Student: The target is an Actinomycetes protein of the polyketide cyclase / dehydrase and lipid transport family: MRTVLLRMHVPARPAADVYRTLTDFARYPELSPAVRSVTVTEVDDVTSVSSWEVTFRAGILRWTEQDRFDRAAHTITFAQTEGDIPVFDGSWRCADVTGGSDVVFTARLDLGIPSLADALEPIAVRALVDNTVSIVTGLVGAVDVVDTEVGVLSGSAA

The starting design is a 63-residue minibinder: MSEEEKELIDDAKAVAKYFKGDDEIFKLYIKKLKKHAKNSDKLLEIFKKNPELAEAALKLLNQ

A model of the two together, with the target as the first chain:
């Protein structure tokens, strides 16, 4: 299992505006060639269920996730409930800073293929980071990637 | 059966489903399978139940 922390800076845009654009999942397929489709069903004012098709290597990963929206904290949390990625959960957080906004993306990722994890999961993490930067860049125009941290978690069941 | 062999057997369905046509990843899987899973009726049964995996393995062997 891998953990990802991606820190981005968005010049000249308030966190509330950046947060609002990040919630528009329907635009993501236009902004990343790897995102083939996304379908969103609103459950209530702060919860949606979204279904995703994303290319990875020669295949397509398909999953459904629950998304929770905290407009006051400018935070989105998500977790896979069904699909091809046994562990895929994380968060987006937007915060006002001098000169614009910071966007922090976090994720945990387990492809469920332990025999190939050391070969595949680094590639999957790179694809996730690249897709995420592409999406944010398309949504807000200019993004500085400040930091990328990748962790490895082996063998613990939860 | 070793823990590595069990992982490879358990992973077969996912490998067949997600990496059909990915020669690099599939070669790595087949190499590991050959190294750790030498004579297993369970491996044969997995190939019978996962024709895409069997097809891909035959394609790689006939290169």
């Amino acid at each position: 299992m891998r953990t990802v922390l991606l820190r981005m800076h968005v010049p000249a845009r308030p966190a509330a505006d950046v947060y609002r654009t990040l919630t528009d999942f329907a635009r993501y397929p236009e902004l990343s060639p790897a995102v083939r489709s996304v379908t969103v069903t609103e459950v209530d004012d702060v919860t949606s269920v979204s279904s995703w098709e994303v290319t990875f290597r020669a295949g397509i990963l398909r999953w459904t996730e629950q998304d929770r929206f905290d407009r006051a904290a400018h935070t989105i949390t998500f977790a896979q409930t069904e699909g091809d990625i046994p562990v895929f959960d994380g968060s987006w957080r937007c915060a006002d800073v001098t000169g614009g906004s910071d966007v922090v993306f976090t994720a945990r990722l387990d492809l469920g293929i332990p025999s190939l994890a050391d070969a595949l999961e680094p590639i999957a993490v790179r694809a996730l980071v690249d897709n995420t930067v592409s999406i944010v860049t398309g949504l807000v125009g200019a993004v500085d990637v400040v930091d990328t941290e990748v962790g490895v978690l082996s063998g613990s069941a939860a | 059966m070793s823990e590595e062999e069990k992982e490879l057997i358990d992973d077969a369905k996912a490998v067949a489903k997600y990496f059909k046509g990915d020669d690099e990843i599939f070669k790595l899987y087949i190499k590991k399978l050959k190294k750790h899973a030498k004579n297993s009726d369970k491996l044969l049964e997995i190939f019978k139940k996962n024709p895409e995996l069997a097809e891909a393995a035959l394609k790689l062997l006939n290169q």

Where do they meet?

Tutor: The structures and binding outcomes here all come from computation, not measurement. The site includes a target loop, G112 to L116, followed by A119 and L120 in a helix. Nearby lie the target's F56 to L61 stretch and D84. The binder's first helix runs along I113, P114 and S115 toward F56 and D84. A binder loop and the second helix meet R57, L116 and L120.

Student: What does the first step, D11E, do?

Tutor: It is a large predicted loss. In the first helix, binder D11 rests against target I113 and P114 and hydrogen-bonds to S115, including its backbone. With glutamate, the binder cannot be placed reliably. The charge is the same, so the extra carbon probably pushes the carboxylate out of hydrogen-bonding position.

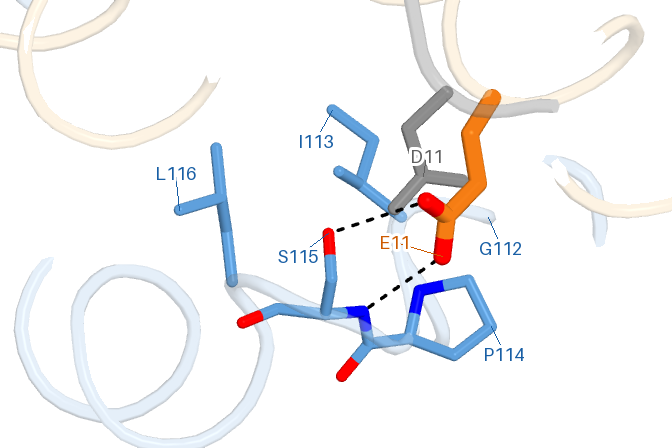
D11E beside target G112 to L116, with the old side chain gray, the new one orange and target residues blue. These views use one predicted model apiece and draw its polar contacts as dashes; only those that persist from model to model count as bonds in the text.

Student: And E55K?

Tutor: The variant is a better predicted binder and becomes the parent, the design that further changes build on. Position 55, in the binder's fourth helix, has no lasting contact with the target as either residue. The charge reverses, but contacts don't explain the gain.

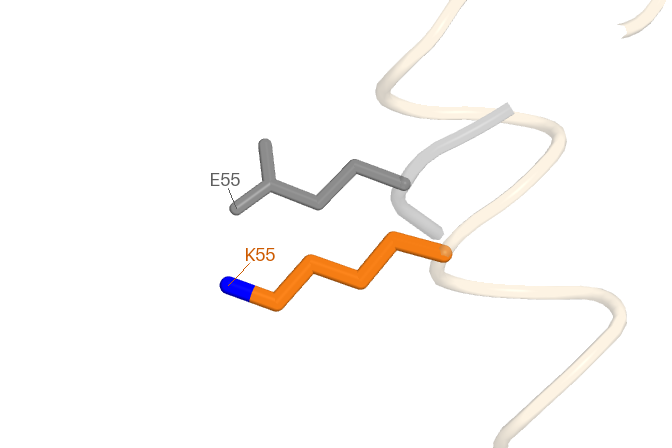
E55K, with no target residue near enough to draw.

Student: What about E7M+A14W+D22W+I25R?

Tutor: Together they give a large predicted loss, with no trustworthy placement on the target. In the parent, E7 touches target P114 and S115, and A14 touches I113. D22, in the binder loop, lies against A58 and forms a salt bridge with R57, while I25 in the second helix meets R57 and L120. The tryptophans may crowd the site, and the new arginine may repel R57, but no single change can be blamed.

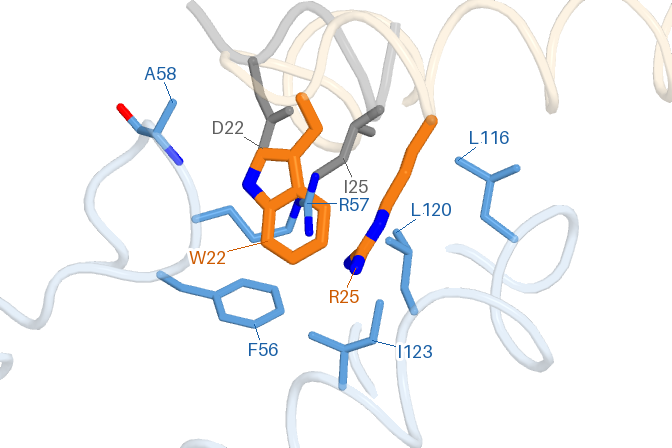
D22W and I25R laid onto the parent's pose, near target F56, R57, A58, L116 and L120.

Student: How does F19W fare?

Tutor: It makes a poorer predicted binder. F19, in the first helix, nestles among the target's hydrophobic F56, I113 and L120. Tryptophan keeps those neighbors and also reaches target L61 and L111, but binder D11 loses touch with P114, and A14 with I113. The larger ring may lever the helix away from the target loop.

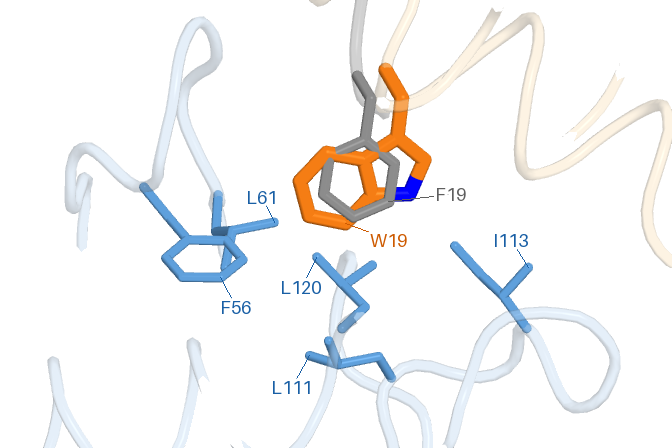
F19W among target F56, L61, L111, I113 and L120.

Student: And Y18L, next door?

Tutor: That is a predicted gain, and it is carried forward. Tyrosine and leucine both lie against target D84, but with leucine, binder K17 forms a salt bridge to that aspartate. Perhaps the smaller side chain leaves room for the charges to pair.

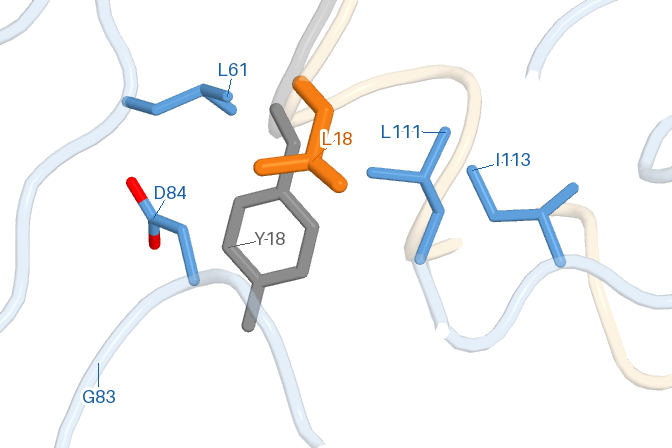
Y18L near target L61, G83, D84, L111 and I113.

Student: What happens with E7D?

Tutor: The result is a better predicted binder and the new parent. Both acids touch target P114 and S115 from the first helix, so the contacts don't distinguish them. The shorter, less flexible one may settle more easily against the loop.

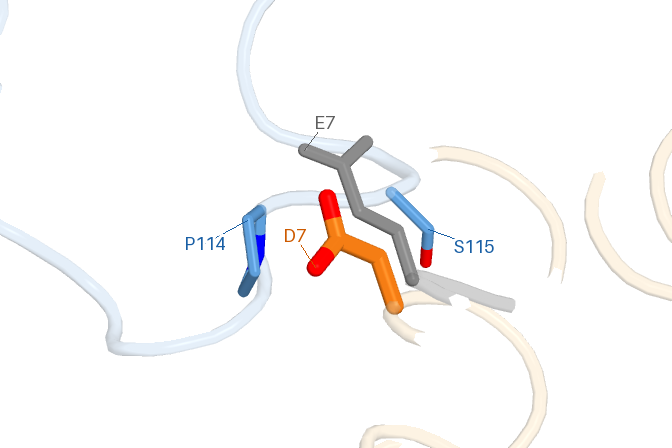
E7D beside target P114 and S115.

Student: And D7S at the same position?

Tutor: Serine brings a predicted loss. It hydrogen-bonds to the backbone of target S115 but gives up aspartate's snug contact with P114 and S115. Since aspartate outdoes both glutamate and serine, the position seems to suit a short acid that still has enough bulk to meet the loop. D7 stays.

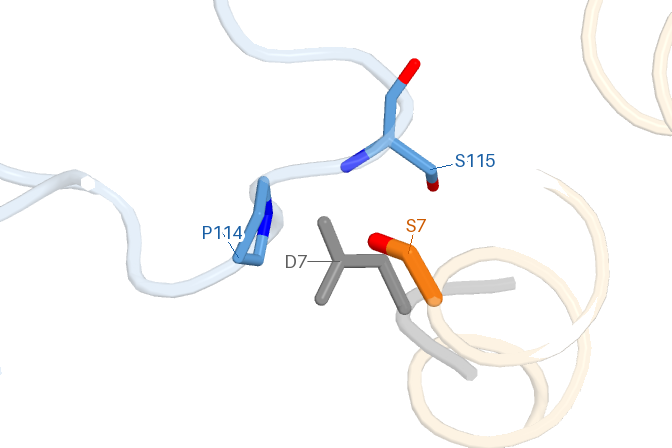
D7S beside target P114 and S115.

Student: What does K42A do?

Tutor: Predicted binding is about the same, so the parent stands. Neither lysine nor alanine at this third-helix position holds a contact with the target, and the charge appears dispensable.

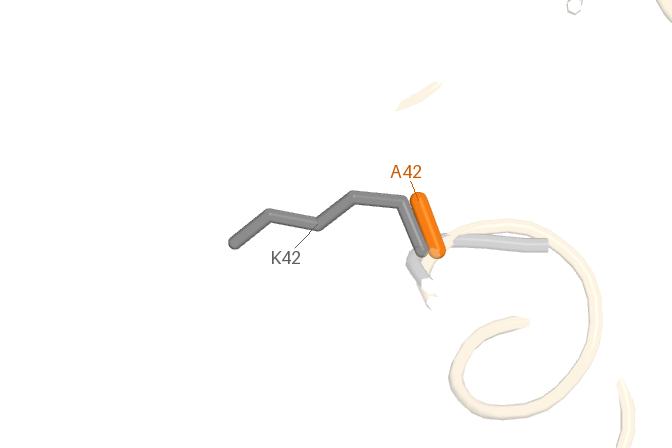
K42A, with no target residue within drawing range.

Student: How about E4Y+L8F+E24K+Y29F?

Tutor: This is a much poorer predicted binder. Position 4 stays clear of the target, position 8 still meets S115, position 24 only grazes R57 either way, and position 29 still meets L116. Elsewhere, binder V15 picks up I113 and F19 picks up R57, but D7 loses S115, D11 loses P114 and K32 loses L116. The hold on the target loop seems to shift, and lysine near R57 may add repulsion, though the changes can't be separated.

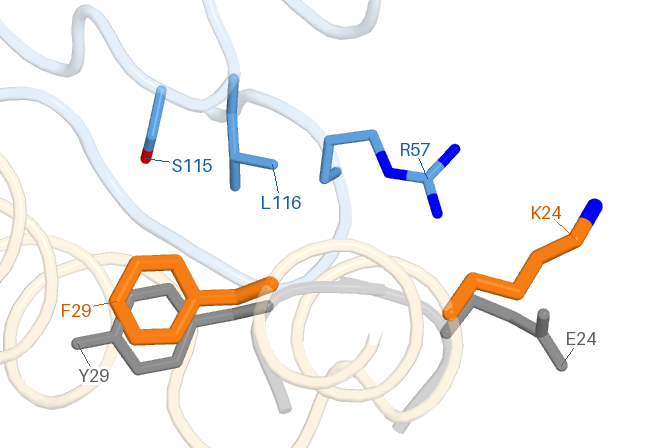
Y29F and E24K near target R57, S115 and L116.

Student: And F26L+A37V+L43V+L60I?

Tutor: The set yields a predicted gain and becomes the parent. These binder positions lie in the second helix, a loop, the third helix and the fourth, respectively. None keeps a contact with the target before or after. The hydrophobic swaps might improve the binder's own packing, but contacts offer no explanation, and the credit belongs to the group.

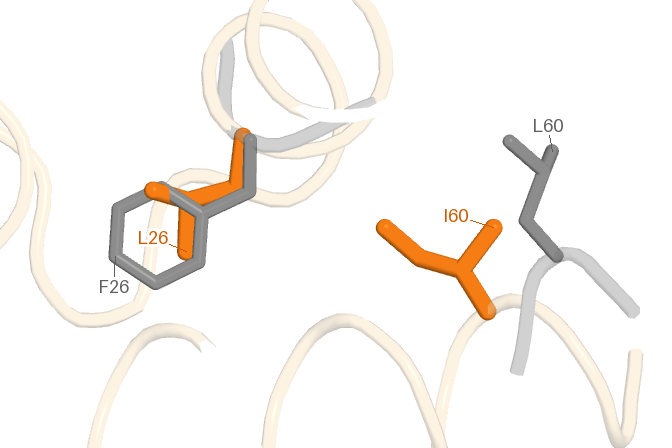
F26L and L60I, with no target residue close enough to show.

Student: What about L61A in the binder?

Tutor: It is neither a predicted gain nor a loss, and it isn't kept. This position near the end of the fourth helix doesn't engage the target as leucine or alanine.

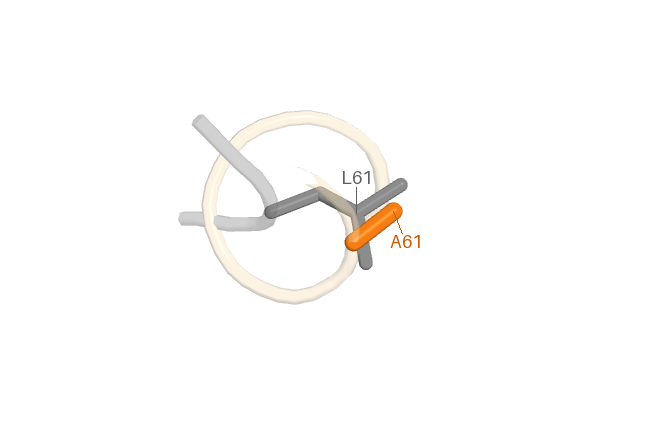
Binder L61A, with no target residue near enough to draw.

Student: And I46V?

Tutor: The prediction stays roughly level, and I46 remains. Valine is one carbon smaller, at a third-helix position where neither residue has a persistent target contact.

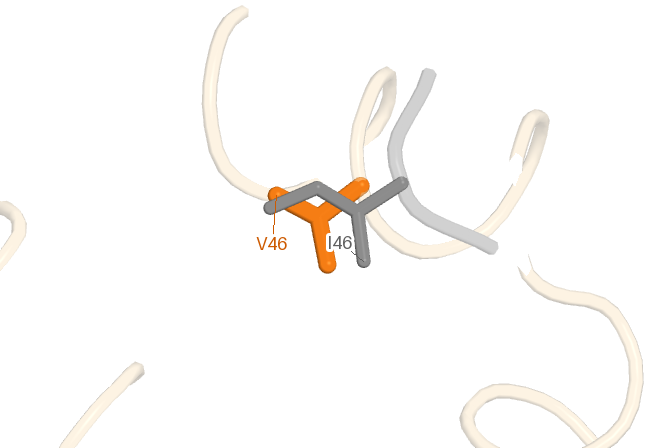
I46V, with no target residue within drawing range.

Student: What comes of E4L?

Tutor: There is no clear change in predicted binding. Glutamate, early in the first helix, has no stable contact, whereas leucine reaches target S115. A hydrophobic side chain probably gains little from brushing a polar serine. The parent keeps E4.

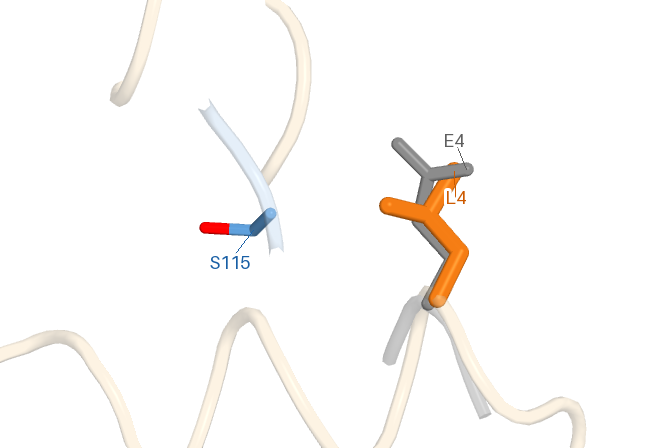
E4L beside target S115.

Student: How does I25K turn out?

Tutor: The predicted loss is large. Binder I25 lies against target R57 and L120, and with lysine there is no dependable bound arrangement. A positive charge probably suits neither the arginine nor the hydrophobic leucine. That fits the earlier set containing I25R, although only this step isolates the position.

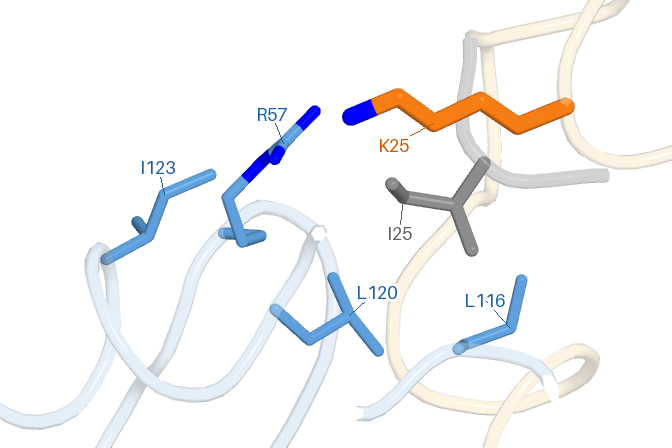
I25K near target R57, L116, L120 and I123.

Student: What about K6R+A12G+L44A+L61A?

Tutor: It comes out about even with the parent in predicted binding and isn't carried forward. These positions in the binder's first, third and fourth helices have no sustained target contact in either form. Binder V15 gains a contact with I113 while L18 loses one with target L61, with no evident net effect.

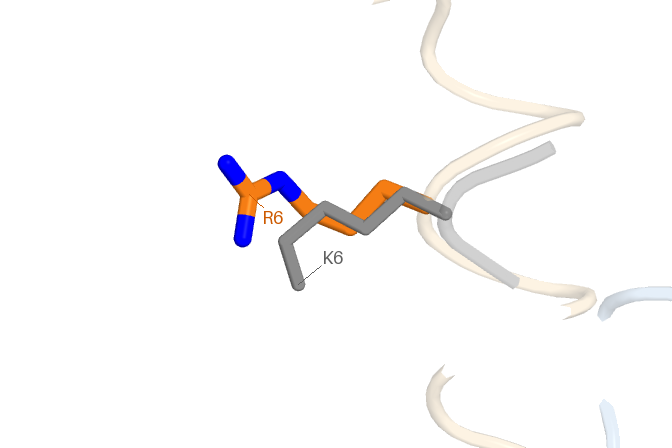
K6R, with no target residue close enough to show.

Student: And I9L?

Tutor: Predicted binding is essentially unchanged, so I9 stays. Neither isomer engages the target from this first-helix position. Binder V15 now touches target L116, without apparent benefit.

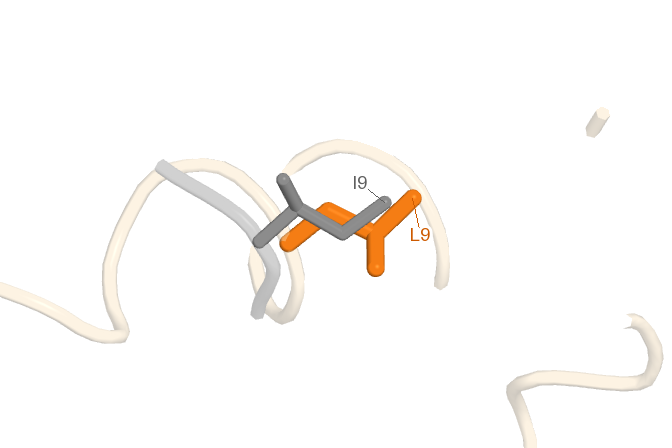
I9L, with no target residue near enough to draw.

Student: Which design is best overall?

Tutor: The one carrying E7D+Y18L+F26L+A37V+L43V+E55K+L60I. It is a far better predicted binder than the start, with a confidently modelled interface: MSEEEKDLIDDAKAVAKLFKGDDEILKLYIKKLKKHVKNSDKVLEIFKKNPELAKAALKILNQ

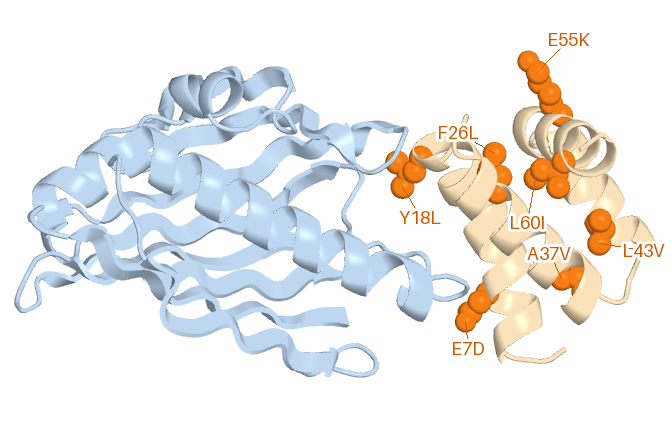
The whole final complex, target pale blue and binder pale orange, with side chains that differ from the start as orange spheres.

Student: So what does this target want from a binder?

Tutor: The predictions favor a close fit along the target's I113 to L116 loop. That means aspartate at binder position 11 to hydrogen-bond with S115, and aspartate at 7 against P114 and S115. Binder L8, A14, L28, Y29 and K32 also line this loop, though none is tested alone.

They favor phenylalanine at 19 against target F56, I113 and L120, and hydrophobic isoleucine at 25 against R57 and L120. Leucine at 18 meets target L61 and D84, with binder K17 pairing with D84. Binder D22 and E24 form salt bridges to R57, though their separate worth is untested.

The predictions disfavor a longer acid at 11, glutamate or serine at 7, tryptophan at 19 and a positive charge at 25. Changes away from the interface can help, while an added contact is worth little if the fit along the target loop suffers.